The target is a type II toxin-antitoxin system PemK/MazF family toxin from Eubacteriales.

Target sequence: MELHRYDIIEAELAYGTGSIQKKRRPYIIVSNEKGTANASIITVMPLTHIIKKQHLPVHGCLQAESETGLSMYSMILGEQPQTICKEEVIKKLGNVSDKKQRNNVNKVCFNTFFFGENIDWEEVLA

Starting nanobody, numbered sequentially along the chain: QVQLQESGGGLVQAGGSLRLSCTTSGLLSDYAVLSWFRQAPGEEREFVGAITWEDGYTDYADSVKGRFTISRDNAKNTFYLQMNSLKTEDTAVYYCAASEDDGPVTLSNVDYWGQGTQVTVSS

Predicted starting complex, target first:
């Protein structure tokens, strides 16, 4: 199965302590395109239909539309990144192709690791 | 254990209307999603629409948006699919479904299915 950043995929992840995420459910691939193409593992974030605390910087929303394959308006849980093997992906539901929605995904990813952090970006990006 | 029972299917002419009902029994969690799927002959079940238990938020497949409406009557433990402006392409077996997962509904995360009710739209 060919996988890309911004893919919406369905996976059944191994048993964890988070009871809410026990079943097959949609995730968004957030690992970069080269890593997603070449590695055996990918990084995903869960999606929820429970739209609470959407003001938090680690949360972002995605529209239900034919391109994403989402049935429902959904929220990305940026505080719950998970690394999974590609073999755990059951099927590809769609892709976030809209530029504005991709930027919302990128904001979630950025905020997950850097919100409120004092980073010397000139040095980091040099 | 939750049980679901559909009713209201039948034969209707194109352009007509039909209302399906799904009676639920048993306890559903506050984050449950009630949904409708349909299956035409030789095809996989496809999502039609959903309503969230707690907030009453609805969402619909693009193919039915503006024509179909989902509602719920808590006093009767029943939710409905109101189908308007029916097309021959809407001919299918319609299933009500319940999911007790906080993730968006997929075929794979439905916990409880009804038995299905046939809807046939004639030209």
């Amino acid at each position: 199965m060919e996988l890309h950043r911004y893919d919406i995929i369905e996976a059944e992840l191994a048993y964890g302590t988070g009871s809410i995420q026990k079943k097959r459910r949609p995730y968004i691939i957030v690992s970069n395109e080269k890593g997603t193409a070449n590695a055996s593992i990918i990084t995903v974030m869960p999606l929820t239909h429970i739209i609470k605390k959407q003001h938090l910087p680690v949360h972002g929303c995605l529209q239900a539309e034919s391109e994403t394959g989402l049935s429902m308006y959904s929220m990305i849980l940026g505080e719950q990144p998970q690394t999974i093997c590609k073999e755990e992906v059951i099927k590809k539901l769609g892709n976030v192709s809209d530029k504005k929605q991709r930027n919302n995904v990128n904001k979630v990813c950025f905020n997950t690791f850097f919100f409120g952090e004092n980073i010397d970006w000139e040095e980091v990006l040099a | 254990q939750v049980q679901l029972q559909e009713s209201g299917g039948g034969l209707v002419q194109a352009g007509g209307s039909l209302r399906l009902s799904c009676t639920t029994s048993g306890l559903l969690s506050d984050y449950a999603v009630l949904s409708w799927f349909r299956q035409a002959p030789g095809e996989e079940r496809e999502f039609v629409g959903a309503i969230t238990w707690e907030d009453g938020y609805t969402d619909y497949a693009d193919s039915v948006k503006g024509r179909f409406t989902i509602s719920r009557d808590n006093a009767k433990n029943t939710f409905y699919l109101q189908m308007n402006s029916l097309k021959t392409e809407d001919t299918a077996v319609y299933y009500c479904a319940a999911s007790e997962d906080d993730g968006p509904v997929t075929l794979s995360n439905v916990d409880y299915w009804g038995q299905g009710t046939q809807v046939t739209v004639s030209s």

Nothing here has been measured, and every structure and every effect on binding is a computed prediction.

Mutant G103Q is predicted to behave as a severely compromised binder. In the parent, which for now is the starting design, Gly103 lies in CDR3 and only brushes the target's Arg25, Leu47, Thr48 and His49. With glutamine there, the model finds no reliable binding arrangement. A residue with so little contact can look like spare room, but glycine also lets a loop bend tightly and lie close to a surface. Adding a side chain probably crowds the site or disturbs the path of the loop.

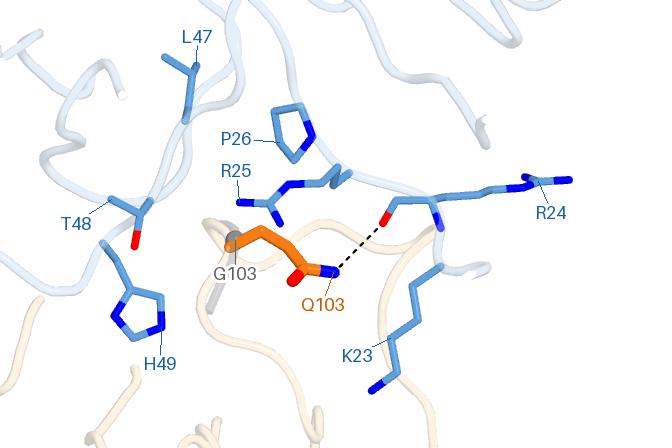
G103Q near target residues Arg25, Leu47, Thr48 and His49, with the old side chain in gray, the new one in orange and the target's residues in blue. In every panel, a dashed line is a polar contact in that particular model; some don't hold up in repeat predictions, and the text doesn't count them.

For mutant S108D, predicted affinity is lower than the parent's. Ser108, further along CDR3, hydrogen bonds to the target's Glu10. Aspartate packs against the target's Arg24 and forms salt bridges with Arg24 and Lys91, but it also brings a negative charge close to Glu10. Elsewhere, the binder's Val105 loses its packing on target Met72. Repulsion and the lost packing may outweigh the new ion pairs, which shows why a charge must be judged against all of its neighbors.

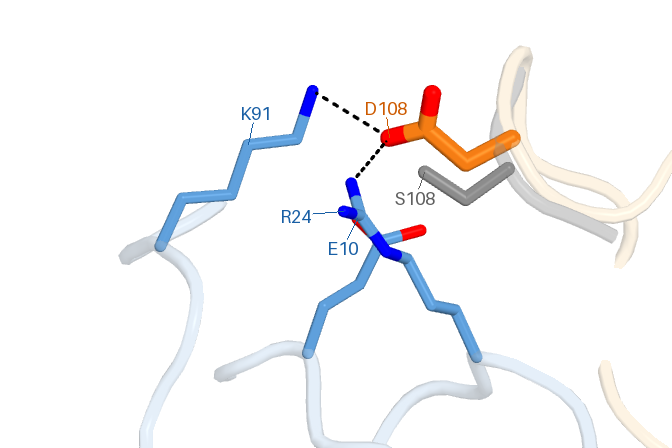
S108D with target residues Glu10, Arg24 and Lys91.

D102S yields a binder expected to grip the target far less firmly than the parent does. Asp102 of CDR3 forms a salt bridge with the target's Arg25 and packs on Ile50, while its backbone hydrogen bonds to target Thr48 and to the backbone of His49. The serine mutant cannot be docked with confidence. Serine has the same backbone groups but is shorter and uncharged, so the ion pair may be what holds this stretch in position for its other bonds.

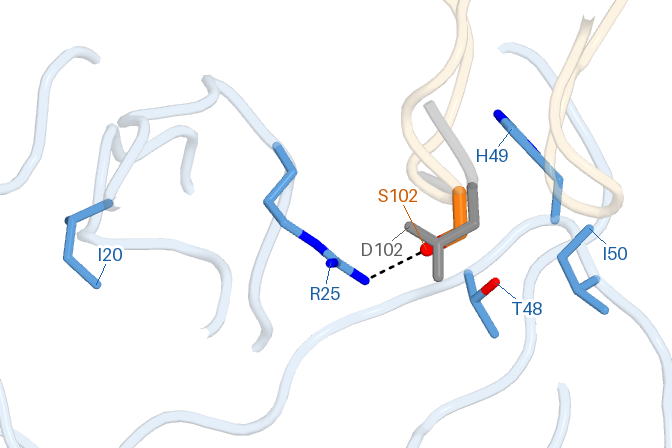
D102S with target residues Arg25, Thr48, His49 and Ile50.

Mutant P104Q shows a large loss of predicted affinity. Pro104 of CDR3 rests on a mostly nonpolar patch made of the target's Pro26, Leu47, Thr48 and Leu70. Glutamine leaves the complex without a dependable structure. Proline offers a compact hydrocarbon ring and restricts the backbone, and a flexible polar side chain probably replaces neither property.

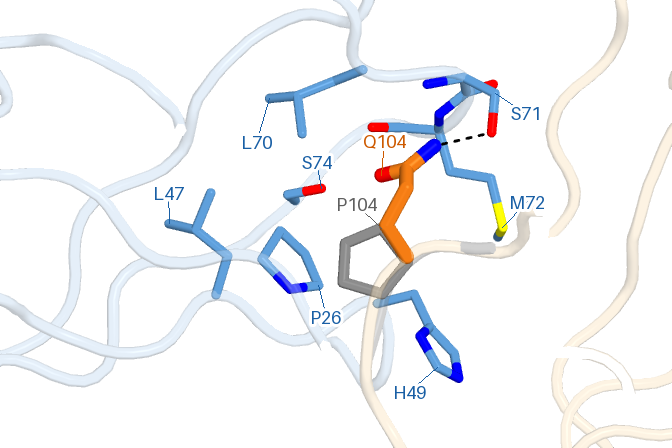
P104Q with target residues Pro26, Leu47, Leu70 and Met72.

In this binder, E54Y sharply reduces predicted binding. Glu54, in CDR2, forms a salt bridge with the target's Lys52, and with tyrosine in its place the model does not settle on a bound position. The mutation exchanges a carboxylate for a bulky, neutral ring. The ion pair may matter in this particular parent, although without a trustworthy mutant structure the cause is uncertain.

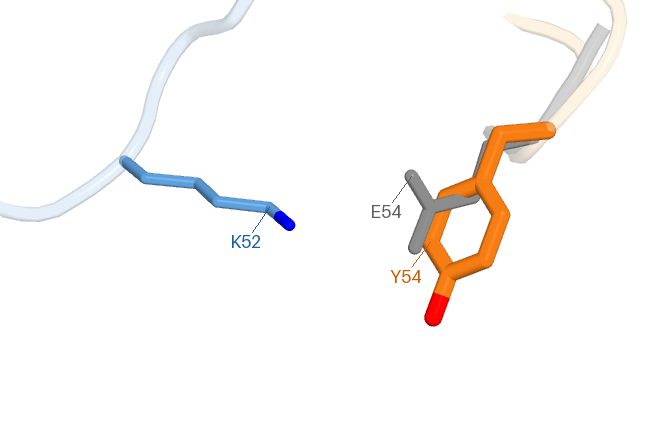
E54Y with target residue Lys52.

The P104T mutant should, by prediction, bind much less tightly than the parent. Threonine is closer in size to proline than glutamine is, and it has a methyl group to offer the patch around the target's Pro26 and Leu47. Even so, no convincing complex emerges. Modest size is apparently not enough, which points again to the shape and rigidity of the proline ring.

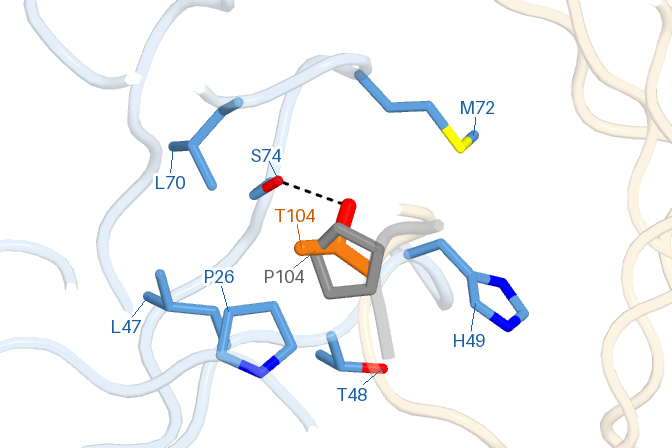
P104T with target residues Pro26, Leu47, Thr48 and Leu70.

Mutant D102Q is modelled as a badly weakened binder. Glutamine can reach further than serine and can form hydrogen bonds, but it cannot reproduce the salt bridge between the binder's Asp102 and the target's Arg25. Its placement on the target is again unreliable, suggesting that a longer polar side chain does not make up for the missing charge.

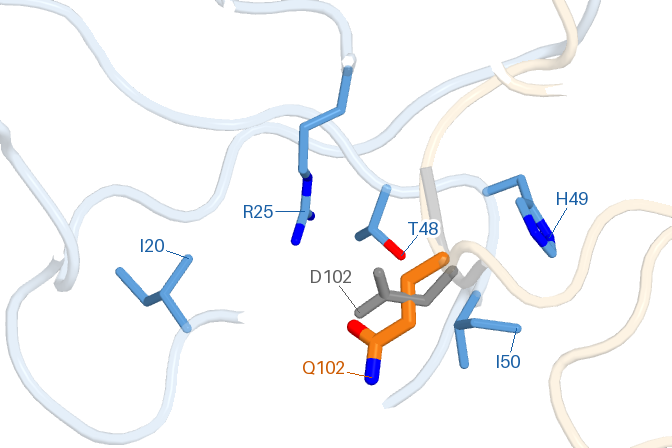
D102Q with target residues Arg25, Thr48, His49 and Ile50.

For mutant Y57R, predicted affinity is higher than the parent's. Tyr57 of CDR2 packs against the target's Tyr73. Arginine gives up that contact and instead hydrogen bonds to the backbone of target His49, a loop residue that CDR1 and CDR3 already engage. Its long side chain ends in a group well suited to donating hydrogen bonds to a backbone carbonyl, and securing this loop from another side may account for the gain.

The improvement comes despite losses in CDR3, where Asp101 no longer forms a salt bridge with the target's Arg25 and Asp102 no longer packs on target Ile50. Y57R is carried forward, and this mutant becomes the parent.

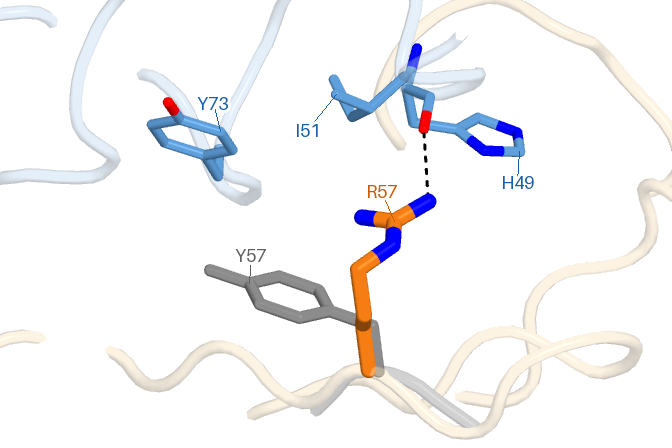
Y57R with target residues His49, Ile51 and Tyr73.

D102N yields a binder predicted to hold the target far more weakly than the new parent. In that parent, Asp102 retains its salt bridge to the target's Arg25 and its backbone hydrogen bonds to Thr48 and His49. Asparagine is nearly the same size and shape as aspartate, yet it gives no well-defined complex. Because this mutation changes little besides the charge and hydrogen-bonding pattern, it is the clearest sign that the position needs its carboxylate.

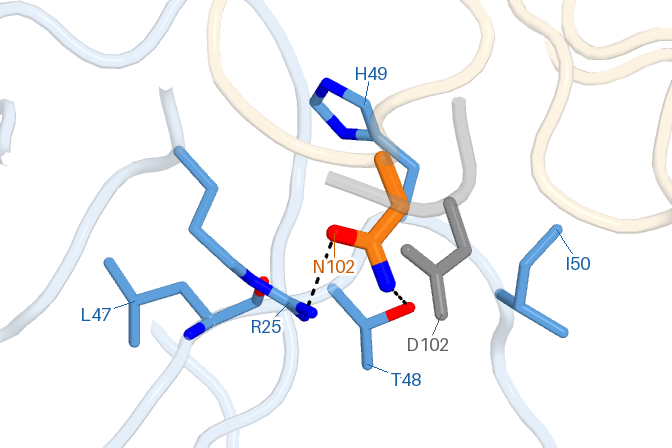
D102N with target residues Arg25, Thr48 and His49.

Mutant G103L shows a loss of predicted affinity. Where the binder's Gly103 scarcely meets the target, leucine packs against target Lys23 and Arg25, and Tyr31 in CDR1 gains packing on target Ile50. The added contacts do not explain the decline. Taken with G103Q, the result suggests that a sizeable side chain here, polar or not, costs more in crowding or loop strain than it returns.

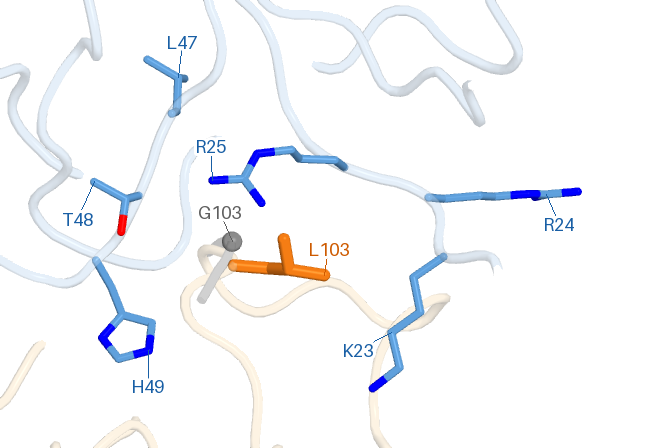
G103L with target residues Lys23, Arg25, Leu47 and His49.

In this binder, D59L greatly reduces modelled binding. Asp59 of CDR2 packs on the target's Met72 and Tyr73 and hydrogen bonds to the backbone of Tyr73. The leucine mutant has no credible docked structure. Leucine might seem a good match for methionine and tyrosine, but its side chain cannot accept a hydrogen bond. The polar link to the target's backbone is probably worth more than extra nonpolar surface.

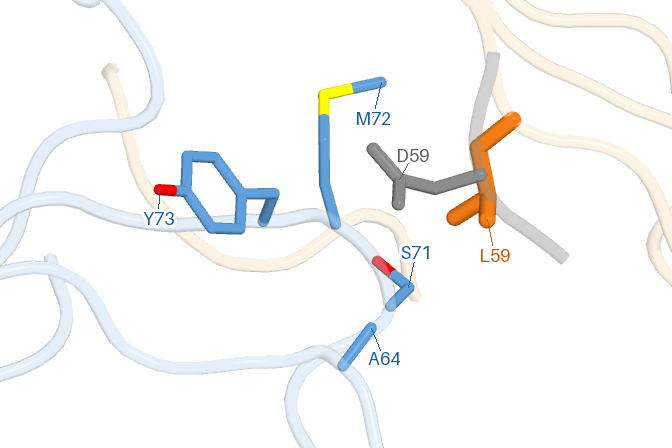
D59L with target residues Ser71, Met72 and Tyr73.

The D102S mutant, now made in the parent carrying Arg57, is expected to bind much less tightly than that parent. Serine again removes the salt bridge to the target's Arg25, and again the binder cannot be placed with any certainty. The added hydrogen bond from CDR2 evidently does not relieve the dependence on Asp102.

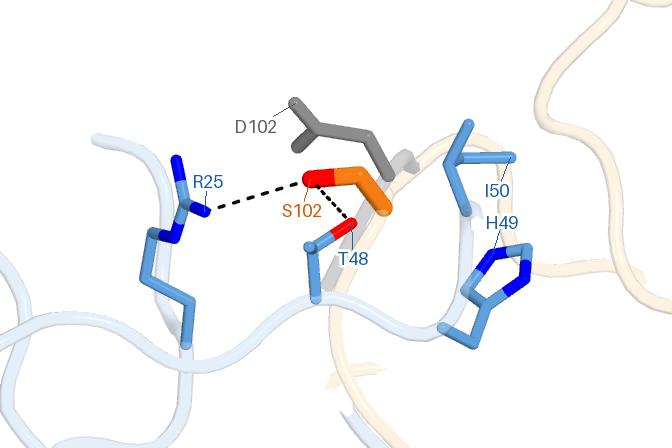
D102S in the Arg57 parent, with target residues Arg25, Thr48, His49 and Ile50.

Mutant S108G is predicted to behave as an improved binder. In the current parent, Ser108 packs on the target's Arg24 and no longer shows the hydrogen bond to Glu10 that it made in the starting design. Glycine only grazes these two residues, so no new contact accounts for the gain. Removing the side chain may let CDR3 settle more comfortably, an interpretation consistent with the poorer result for the larger, charged aspartate. S108G is kept, and the parent now carries both Y57R and S108G.

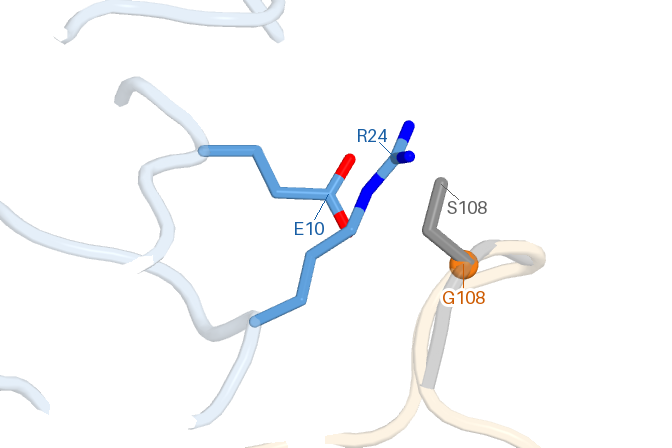
S108G with target residues Glu10 and Arg24.

For mutant E54Y, made in this parent, predicted affinity is about unchanged. The binder's Glu54 no longer has a persistent contact with the target, and tyrosine makes none either. The same mutation was very damaging in the starting design, where Glu54 paired with target Lys52. A plausible reading is that the position matters only while that pair helps hold the complex together, so a result in one parent need not transfer to another. With no gain, Glu54 stays.

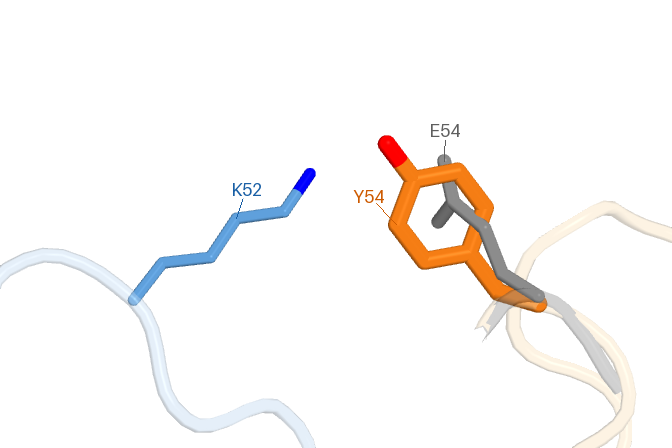
E54Y in the Arg57 and Gly108 parent, with target residue Lys52.

D101Y yields a binder modelled as gripping the target far less firmly than the parent. Asp101 of CDR3 packs on the target's Lys23 and hydrogen bonds through its backbone to target His49. Tyrosine keeps both interactions and adds packing on Arg25, while the binder's Pro104 regains contact with target Leu70. These contacts give no reason for so large a drop. One possibility is that a negative charge beside Lys23 and Arg25 helps even without a steady salt bridge, and another is that the ring is too bulky for the loop.

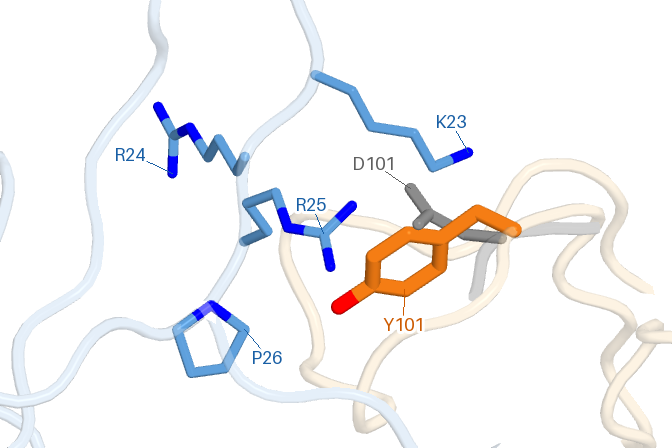
D101Y with target residues Lys23, Arg24, Arg25 and Pro26.

Mutant P104D shows a steep fall in predicted affinity. The parent's Pro104 packs on the target's Pro26, Leu47 and Thr48, and aspartate leaves the binding arrangement unresolved. A carboxylate is costly to bury against a largely nonpolar surface. Like glutamine and threonine, aspartate both adds polarity and removes the ring, so these mutants cannot tell us which change does more harm.

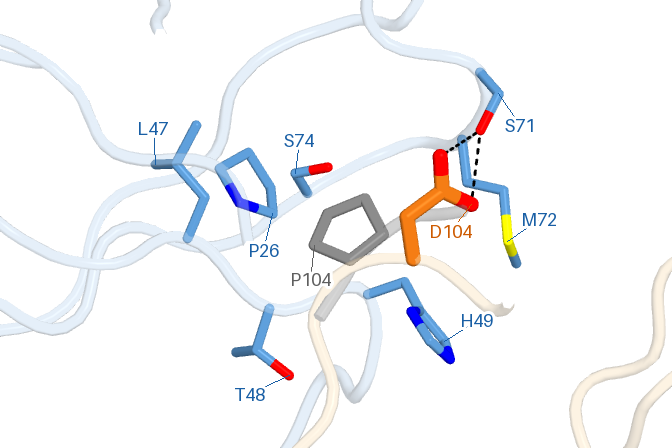
P104D with target residues Pro26, Leu47 and Thr48.

In this binder, S99N does not appreciably alter predicted binding. Ser99 lies near the start of CDR3 and makes no lasting contact with the target, and the same is true of asparagine. A modest polar exchange away from the binding surface appears to be tolerated without offering anything, and the parent is retained.

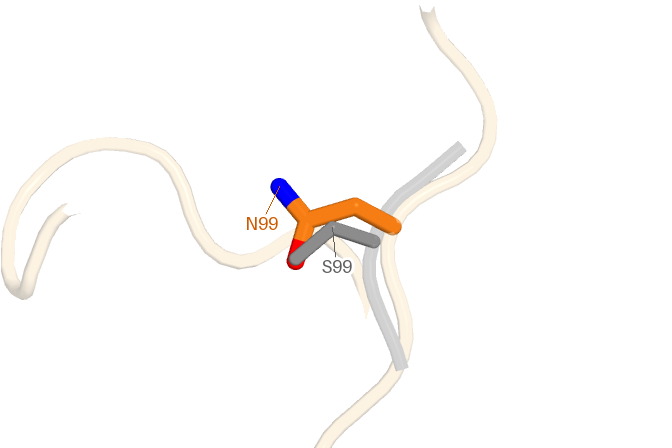
S99N, with no target residue close enough to be drawn.

The best design overall carries Y57R and S108G. It is predicted to bind far better than the starting nanobody, and its interface is modelled with confidence.

Final sequence: QVQLQESGGGLVQAGGSLRLSCTTSGLLSDYAVLSWFRQAPGEEREFVGAITWEDGRTDYADSVKGRFTISRDNAKNTFYLQMNSLKTEDTAVYYCAASEDDGPVTLGNVDYWGQGTQVTVSS

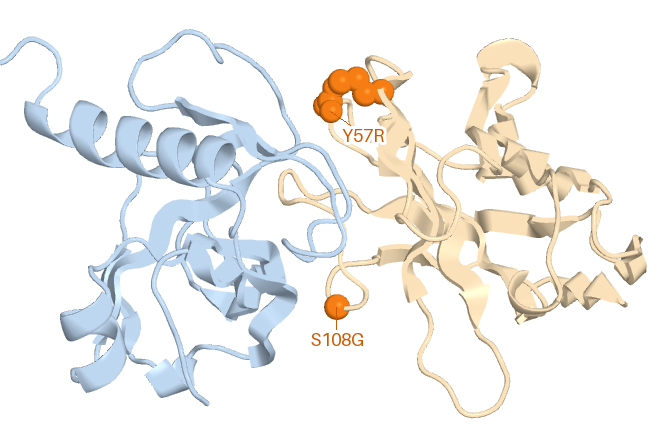
The whole final complex, with the target in pale blue, the binder in pale orange and the side chains that differ from the start as orange spheres.

For this target, the predictions favor a binder built around CDR3 residues 101 to 104. Position 102 needs aspartate, which pairs with the target's Arg25 while its backbone bonds to Thr48 and His49. Position 104 needs proline against target Pro26, Leu47 and Thr48. Glycine is preferred at 103, and aspartate is preferred to tyrosine at 101, beside target Lys23. At position 108, near the target's Glu10 and Arg24, glycine does best of the residues tried.

In CDR2, the predictions favor side chains that hydrogen bond to the backbone of the target's loops, with arginine at 57 reaching His49 and aspartate at 59 reaching Tyr73. Positions 54 and 99 make no steady contact in the final design and tolerate the substitutions tried there.

Other modelled contacts support this core but have not been tested by mutation. The binder's Tyr31 and Val33 meet target His49, Val33 and Val105 pack on Met72, and Phe47 and Val105 contact Ser71. The binder's Thr106 hydrogen bonds to target Glu10, and Asn109 to the backbone of Arg24. Framework residues Asp62 and Lys65 bond to the target's Ser66 and Ala64, respectively.

The changes to avoid, according to the predictions, are neutral replacements for Asp102, polar replacements for Pro104, bulk at 101 or 103, a nonpolar residue such as leucine at 59, and a negative charge at 108 next to the target's Glu10. Extra contact alone is a poor guide on this surface, where the model appears to reward a well-seated CDR3 with correctly placed charges and backbone hydrogen bonds.